User: One patch of this target centers on an aspartate that three side chains of a single antibody loop reach for. The target is a DUF192 domain-containing protein from Pseudomonadota, and the binder is an antibody Fv. These are the sequences, with residues counted sequentially along each chain.

Target: MRCLLKYSLISLLALVLSQHSYAFEREAIRLDTAKGSITIEVELAITPAERKQGLMGRDDFGPGDAMLFIYPGEQRLSFWMKGTPVSLDIIFFDGEGAWLNTAYGTIPFSLDSYSSVAPGRYVLEVVAGEAKRLGIGEGTLLLGKAGP

Starting design, VH then VL: VH: EVQLQQSGPELVQPGASVKISCKTSGYTFTDYPMHWVKQSHGKSLEWIGGINAGSGKASYKQSFKDKATLTVDKSSSTAYMELNSLTSEDSAVYYCATYPFAYWGQGTLVTVSA VL: DILLTQSPAILSVSPGERVSFSCRASQSIGKNLHWFQQRINGSPRLLIEYVSILASGIPSRFSGSGSGTDFTLTINSVESEDIADYYCQQLSYPSFTFGSGTKLEIK

What surrounds that aspartate?

Model: It is the target's Asp112, met by Asn52, Ser55 and Lys57 of CDR-H2 in VH. Nearby, VH Asp31 and Tyr32 lie on the target's Tyr104, and VH Tyr99 bonds to its Lys132. VL Tyr50 covers the target's Pro63 and Val127, while Tyr93 and Pro94 of VL meet its Phe109. The structures and the verdicts alike are a prediction model's reading of the interface, not laboratory findings. The starting design is the first incumbent.

User: Take VH p.Lys57Tyr + VH p.Tyr99Trp + VL p.Tyr50Thr, in CDR-H2, CDR-H3 and CDR-L2. How does that candidate fare?

Model: It is expected to be a weaker binder, so the incumbent stays. VH Tyr57 still packs against the target's Asp112, but Trp99 keeps only the packing on Lys132 and loses the hydrogen bond. VL Thr50 holds on to Pro63 while giving up Val127 and the bond to the backbone of Ala128. VL Phe96 gains contact with Ile107. The lost hydrogen bonds may explain the drop, though the three mutations can't be separated.

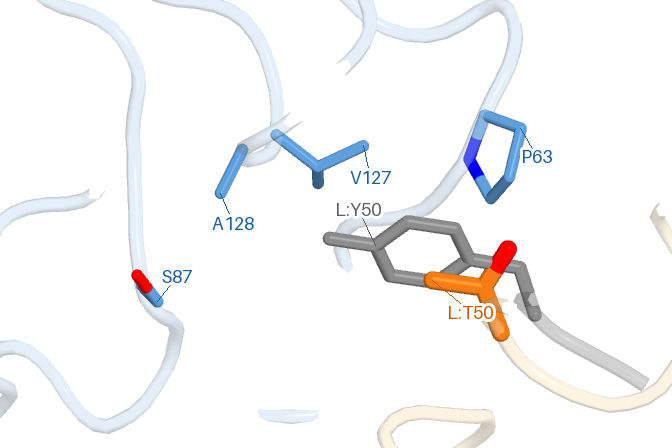
VL p.Tyr50Thr beside the target's Pro63, Val127 and Ala128, with the old side chain gray, the new one orange and target residues blue. Each close-up shows one of several predicted models, with close polar atoms joined by dashes; only those that persist from model to model count as bonds in the text.

User: What about VL p.Asn32His alone, in CDR-L1?

Model: The calculation calls it about even, and the incumbent is kept. Asn32 bonds to the backbone of the target's Asp59; His32 bonds to the backbone of Phe61 instead. Both pack on Val86. One polar contact probably stands in for the other.

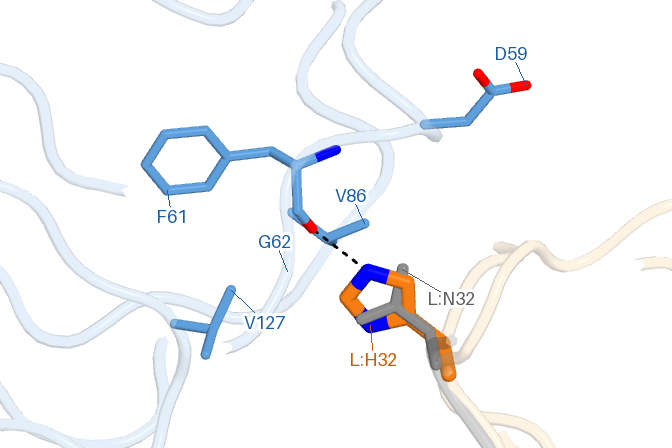
VL p.Asn32His near the target's Asp59, Phe61 and Val86.

User: And VH p.Ser55Asn + VL p.Ile29Arg + VL p.Ser92Tyr, spread over CDR-H2, CDR-L1 and CDR-L3?

Model: This candidate ranks lower, and the incumbent remains. On paper the contacts improve: VH Asn55 keeps the hydrogen bond to the target's Asp112, VL Arg29 forms a salt bridge with Asp59, and VL Tyr92 bonds to Asp59 and packs on Pro85 and Val86. The contacts don't account for the result, and no single mutation can be blamed.

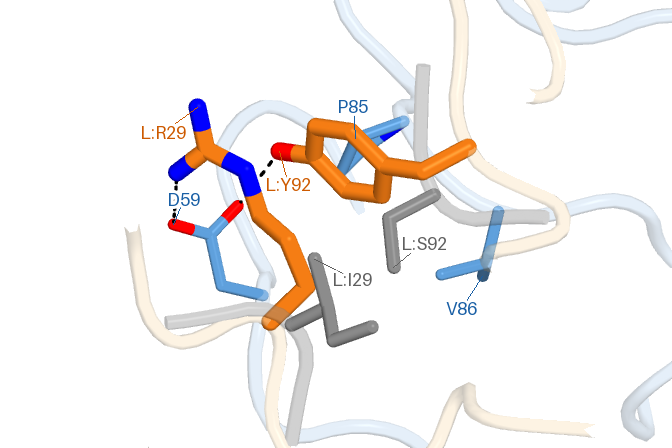
VL p.Ser92Tyr and VL p.Ile29Arg near the target's Asp59, Pro85 and Val86.

User: Next is VL p.Pro94Trp, in CDR-L3.

Model: It is strongly disfavored by the calculation, so Pro94 stays. The proline rests on the target's Phe109. With tryptophan the model settles on no reliable placement, so there are no new contacts to read. The much larger side chain may simply not fit there.

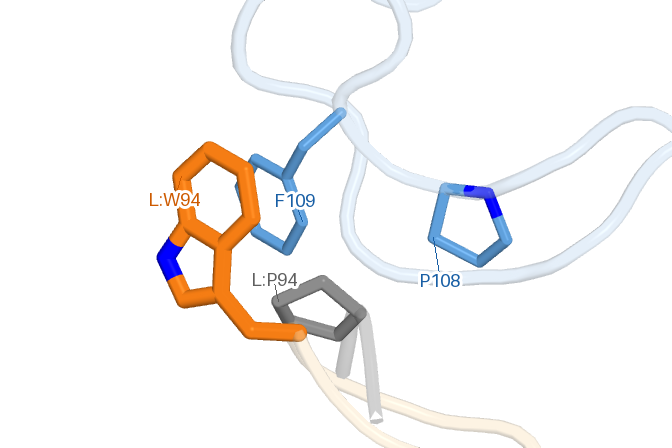
VL p.Pro94Trp at the target's Pro108 and Phe109.

User: Two positions earlier in the same loop, what does VL p.Ser92Leu do?

Model: It is computed to be favorable, and this candidate becomes the incumbent. Ser92 only grazes the target's Pro85, Val86 and Phe109, whereas Leu92 packs firmly on Asp59 and Pro85. A greasy side chain probably suits Pro85 better than a small polar one. Tyr92 reached Pro85 too, but it came with other mutations, so its own effect is unknown.

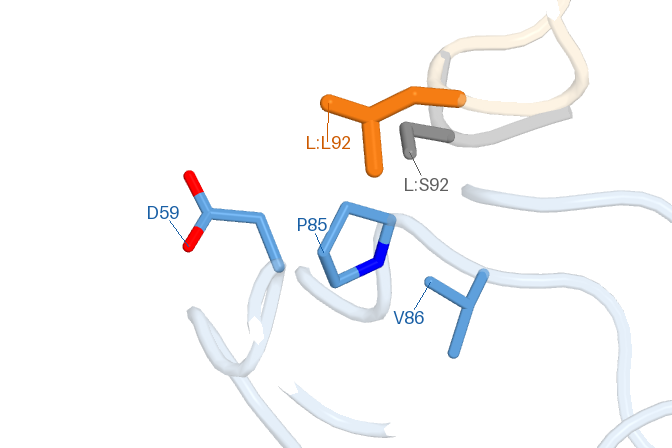
VL p.Ser92Leu beside the target's Asp59, Pro85 and Val86.

User: With Leu92 in place, consider VH p.Ser55Lys in CDR-H2, a positive charge close to an aspartate.

Model: It is expected to reduce affinity sharply, and Ser55 is retained. The serine hydrogen-bonds to the target's Asp112, but the lysine has no dependable modelled position. Opposite charge is evidently not enough in this prediction; the longer side chain may be hard to accommodate.

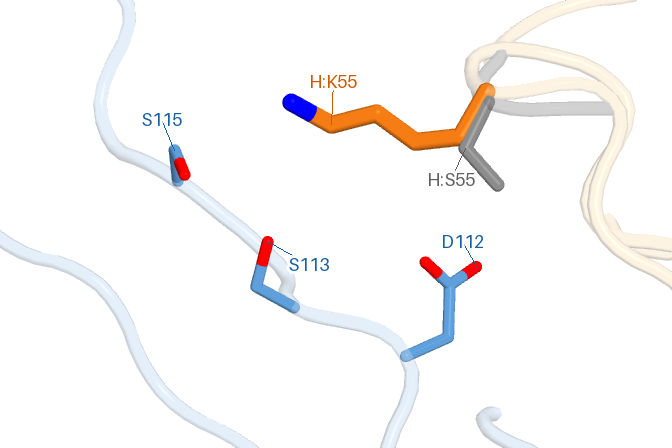
VH p.Ser55Lys near the target's Asp112, Ser113 and Ser115.

User: How about VH p.Tyr99Ser + VL p.Leu91Ala + VL p.Leu92Val, in CDR-H3 and CDR-L3?

Model: The candidate ranks below the incumbent, which is unchanged. VH Tyr99 packs on the target's Gly129 and Lys132, while Ser99 holds no lasting contact. VL Ala91, like Leu91, only skims the surface, and Val92 grazes Asp59 and Pro85 where Leu92 packs on them. VL Pro94 also loses Phe109. Smaller side chains probably cover the target less well, but the shares of the three are unknown.

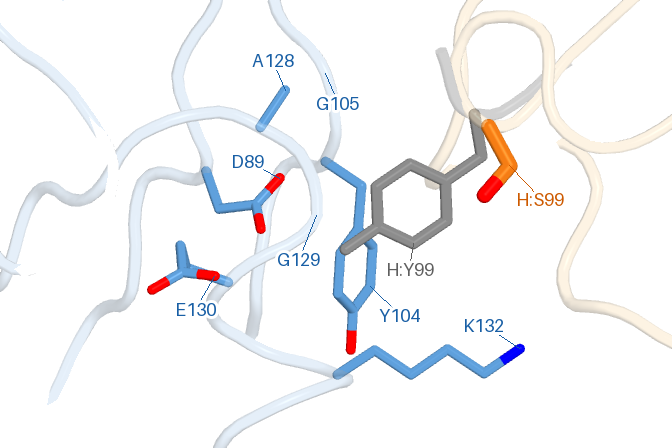
VH p.Tyr99Ser near the target's Tyr104, Gly129 and Lys132.

User: Then VH p.Tyr99Val + VL p.Tyr50Lys + VL p.Tyr93Leu, three tyrosines replaced in CDR-H3, CDR-L2 and CDR-L3?

Model: It is expected to be a much weaker binder, and all three tyrosines stay. In the incumbent, VH Tyr99 packs on the target's Gly129 and Lys132. VL Tyr50 packs on Pro63 and Val127 and bonds to the backbone of Ala128. VL Tyr93 lies on Phe109, and its backbone bonds with that of Pro85. None of the replacements is placed reliably. Losing aromatic surface may matter, but the contacts can't say at which position.

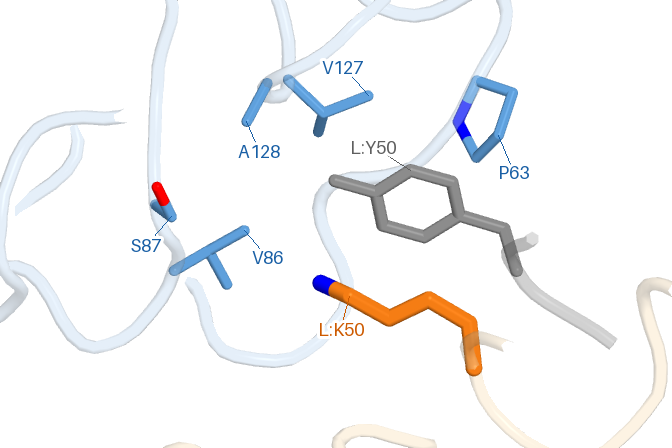
VL p.Tyr50Lys near the target's Pro63, Val127 and Ala128.

User: What of VH p.Asn52Phe + VL p.Tyr93Leu + VL p.Pro94Leu, in CDR-H2 and CDR-L3?

Model: This one is computed to be unfavorable, leaving the incumbent as it is. VH Asn52 bonds to the target's Asp112; Phe52 turns to Ala103 and Tyr114 instead. VL Leu93 keeps the contacts of Tyr93, but Leu94 merely brushes Phe109, where Pro94 packs. Giving up a polar partner for a charged aspartate is a plausible cost, though not an isolated one.

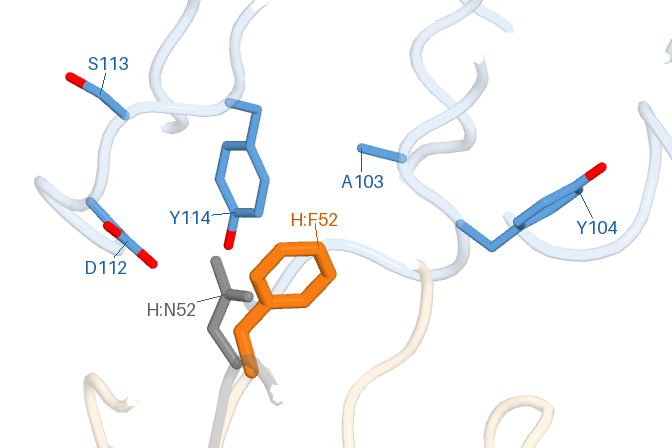
VH p.Asn52Phe near the target's Ala103, Asp112 and Tyr114.

User: And VH p.Pro100Ile + VL p.Asn32His + VL p.Pro94Asp, in CDR-H3, CDR-L1 and CDR-L3?

Model: It ranks higher and becomes the incumbent, carrying all three mutations along with Leu92. VH Pro100 has no steady contact, whereas Ile100 packs on the target's Ala128 and Gly129. VL His32 again bonds to the backbone of Phe61 and packs on Val86, and Asp94 still packs on Phe109. VH Tyr99 gains Gly105, and VL Tyr93 gains a bond to Asp59, while VH Pro33 and His35 lose Ile107. The new greasy contact at Ile100 may help, but nothing here isolates it.

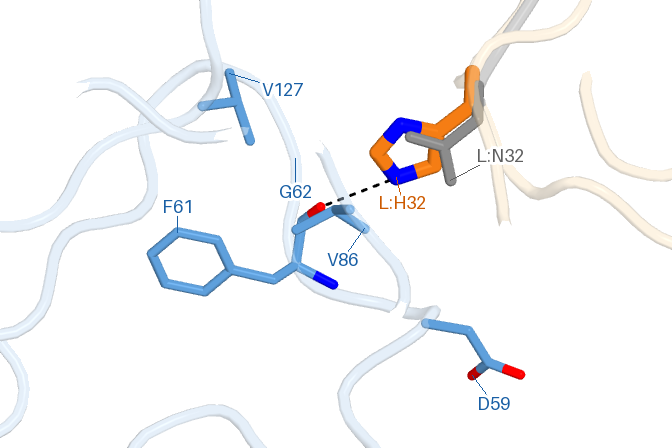
VL p.Asn32His near the target's Asp59, Phe61 and Val86, in the Leu92 background.

User: From there, VH p.Pro33Lys + VH p.Gly50Phe + VL p.Tyr50Leu, in CDR-H1, CDR-H2 and CDR-L2?

Model: The calculation disfavors it heavily, and the incumbent holds. VH Pro33 packs on the target's Gly105, VH Gly50 just touches Ile107, and VL Tyr50 has its familiar contacts with Pro63, Val127 and the Ala128 backbone. No replacement gets a trustworthy position. Leucine has no hydroxyl with which to replace tyrosine's hydrogen bond, which may be part of the loss.

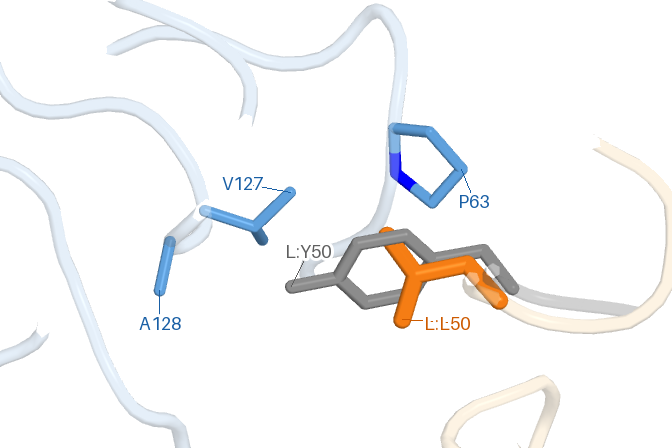
VL p.Tyr50Leu, laid onto the earlier design's pose, near the target's Pro63, Val127 and Ala128.

User: Try VH p.Gly50Ile + VL p.Tyr93Gly + VL p.Asp94Pro, the last restoring the original proline.

Model: That candidate is expected to enhance affinity and is the new incumbent, with all three mutations kept. VH Ile50 packs on the target's Ile107, which Gly50 only touched, though VH Ser59 loses that residue. VL Gly93 gives up Asp59 and Phe109 but keeps the backbone bond with Pro85. VL Pro94 packs on Phe109, as Asp94 did. Greasy Ile50 against greasy Ile107 is a likely contributor, not a proven one.

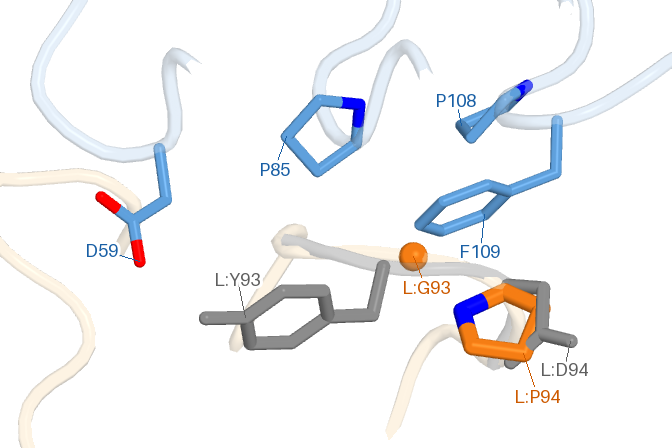
VL p.Tyr93Gly and VL p.Asp94Pro near the target's Asp59, Pro85 and Phe109.

User: What happens with VH p.Asp31Tyr, in CDR-H1?

Model: It is expected to be a weaker binder, so Asp31 stays. Both residues pack on the target's Tyr104, but the backbone-to-backbone hydrogen bond that Asp31 makes there is gone with Tyr31. That loss may be the reason.

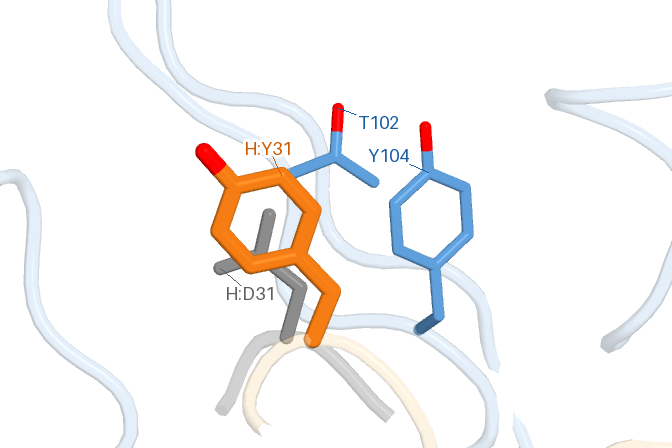
VH p.Asp31Tyr near the target's Thr102 and Tyr104.

User: And an aromatic at the recently changed CDR-H2 position, VH p.Ile50Tyr?

Model: It ranks lower, and Ile50 is kept. Tyr50 still packs on the target's Ile107 and adds a hydrogen bond to Ser110. VH Asn52 and VL Phe96 gain packing as well, on Asp112 and Ile107, while VH Ile100 loses Gly129. Gains outnumber losses, so the contacts leave this result largely unexplained.

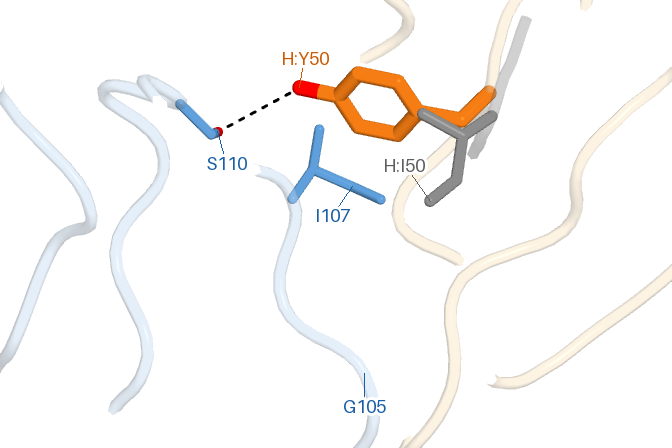
VH p.Ile50Tyr near the target's Gly105, Ile107 and Ser110.

User: Consider VH p.Tyr32Arg + VH p.Tyr99Phe + VL p.Leu92Gly, in CDR-H1, CDR-H3 and CDR-L3.

Model: The predicted loss is large, and the incumbent is untouched. VH Tyr32 packs on the target's Tyr104 and bonds to Lys132. VH Tyr99 now bonds to Asp89 and the Gly129 backbone, and VL Leu92 packs on Asp59 and Pro85. The model gives no firm position for any replacement. Phenylalanine lacks the hydroxyl behind Tyr99's hydrogen bonds, a possible factor among three.

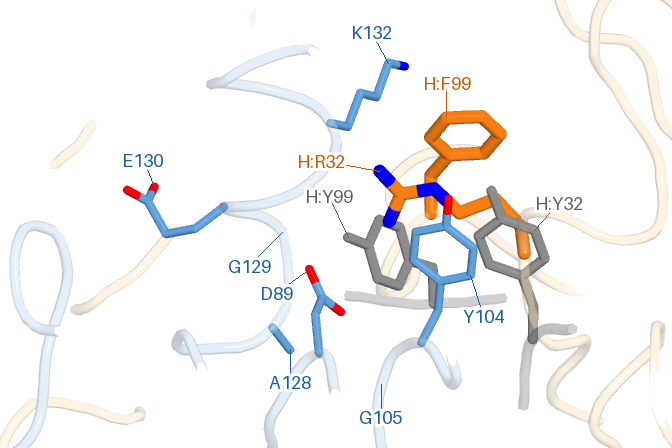
VH p.Tyr99Phe and VH p.Tyr32Arg near the target's Asp89, Tyr104, Gly129 and Lys132.

User: What about VL p.Ile53Asp, in CDR-L2?

Model: It is computed to be unfavorable, and Ile53 remains. The isoleucine packs on the target's Pro63. Asp53 loses that and sits close to Glu130, where two negative charges probably repel.

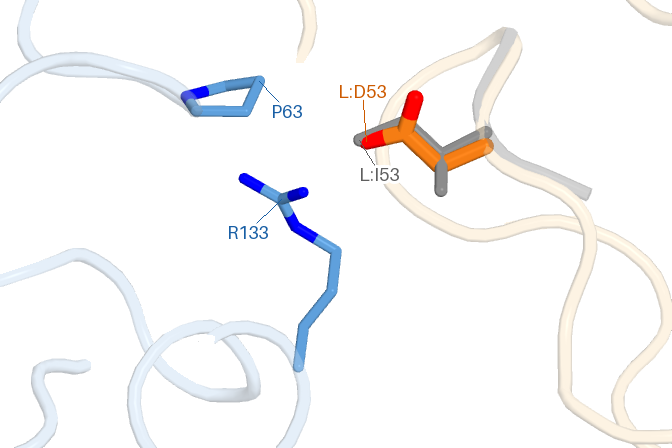
VL p.Ile53Asp near the target's Pro63 and Arg133.

User: And VL p.Tyr50Ile, by itself?

Model: It is expected to reduce affinity greatly, so Tyr50 stays. Ile50 keeps the target's Pro63 but loses Val127 and Ala128, including the bond to Ala128's backbone. VH Tyr99 shifts too, dropping Asp89 and Tyr104 and bonding to Lys132. Isoleucine has no hydroxyl to make the missing bond, a likely part of the cost.

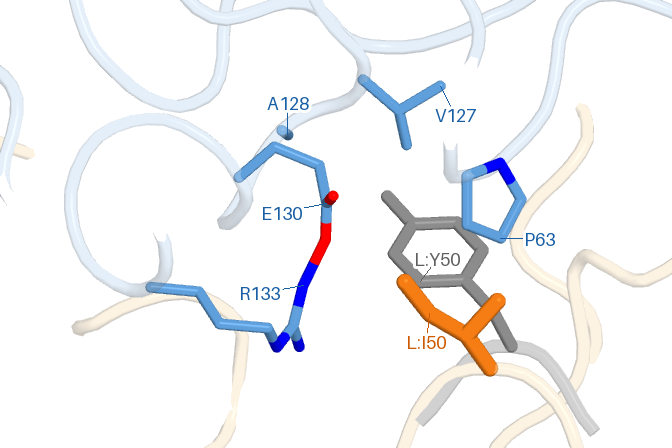
VL p.Tyr50Ile near the target's Pro63, Val127 and Ala128.

User: Which design stands at the end?

Model: The best overall is the incumbent set by VH p.Gly50Ile + VL p.Tyr93Gly + VL p.Asp94Pro. Relative to the start it carries VH p.Gly50Ile + VH p.Pro100Ile + VL p.Asn32His + VL p.Ser92Leu + VL p.Tyr93Gly, and it is predicted to bind much more strongly.

Final design, VH then VL: VH: EVQLQQSGPELVQPGASVKISCKTSGYTFTDYPMHWVKQSHGKSLEWIGIINAGSGKASYKQSFKDKATLTVDKSSSTAYMELNSLTSEDSAVYYCATYIFAYWGQGTLVTVSA VL: DILLTQSPAILSVSPGERVSFSCRASQSIGKHLHWFQQRINGSPRLLIEYVSILASGIPSRFSGSGSGTDFTLTINSVESEDIADYYCQQLLGPSFTFGSGTKLEIK

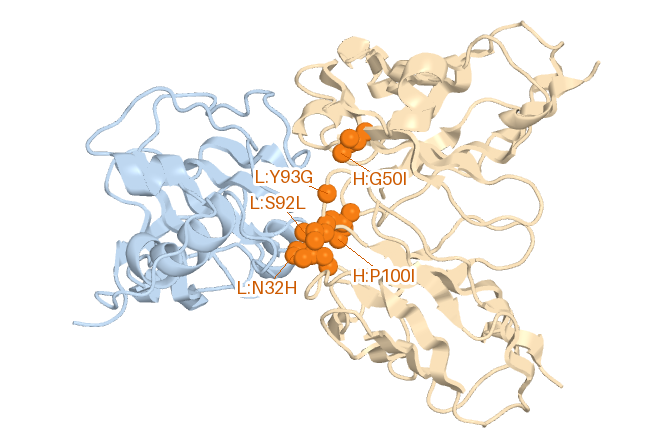
The whole final complex, target pale blue and binder pale orange, with the side chains that differ from the start as orange spheres.

User: So what does this target want from a binder?

Model: The predictions favor a tyrosine at VL 50, lying on the target's Pro63 and Val127 and bonding to the Ala128 backbone. Threonine, lysine, leucine and isoleucine all rank lower, and isoleucine does so alone. VH Tyr99 looks similarly valuable beside Asp89, Gly129 and Lys132, but its replacements were always tested in company.

Around Asp112, the predictions favor short polar side chains at VH 52 and 55; lysine at 55 is strongly disfavored by itself. Greasy, mid-sized residues suit VL 92 against Pro85, where leucine beats serine on its own, and VH 50 against Ile107, where isoleucine beats tyrosine. Isoleucine at VH 100 belongs to a favored group, so its own share is uncertain.

VL 94 favors compact proline on Phe109 and rejects tryptophan, while aspartate was tolerated within a favored group. VL 53 wants a greasy residue on Pro63, not an acid near Glu130. VH 31 prefers aspartate to tyrosine, and VL 32 accepts asparagine or histidine about equally. Beyond these, the predictions advise against trusting added contacts alone: some candidates gained them and still ranked lower.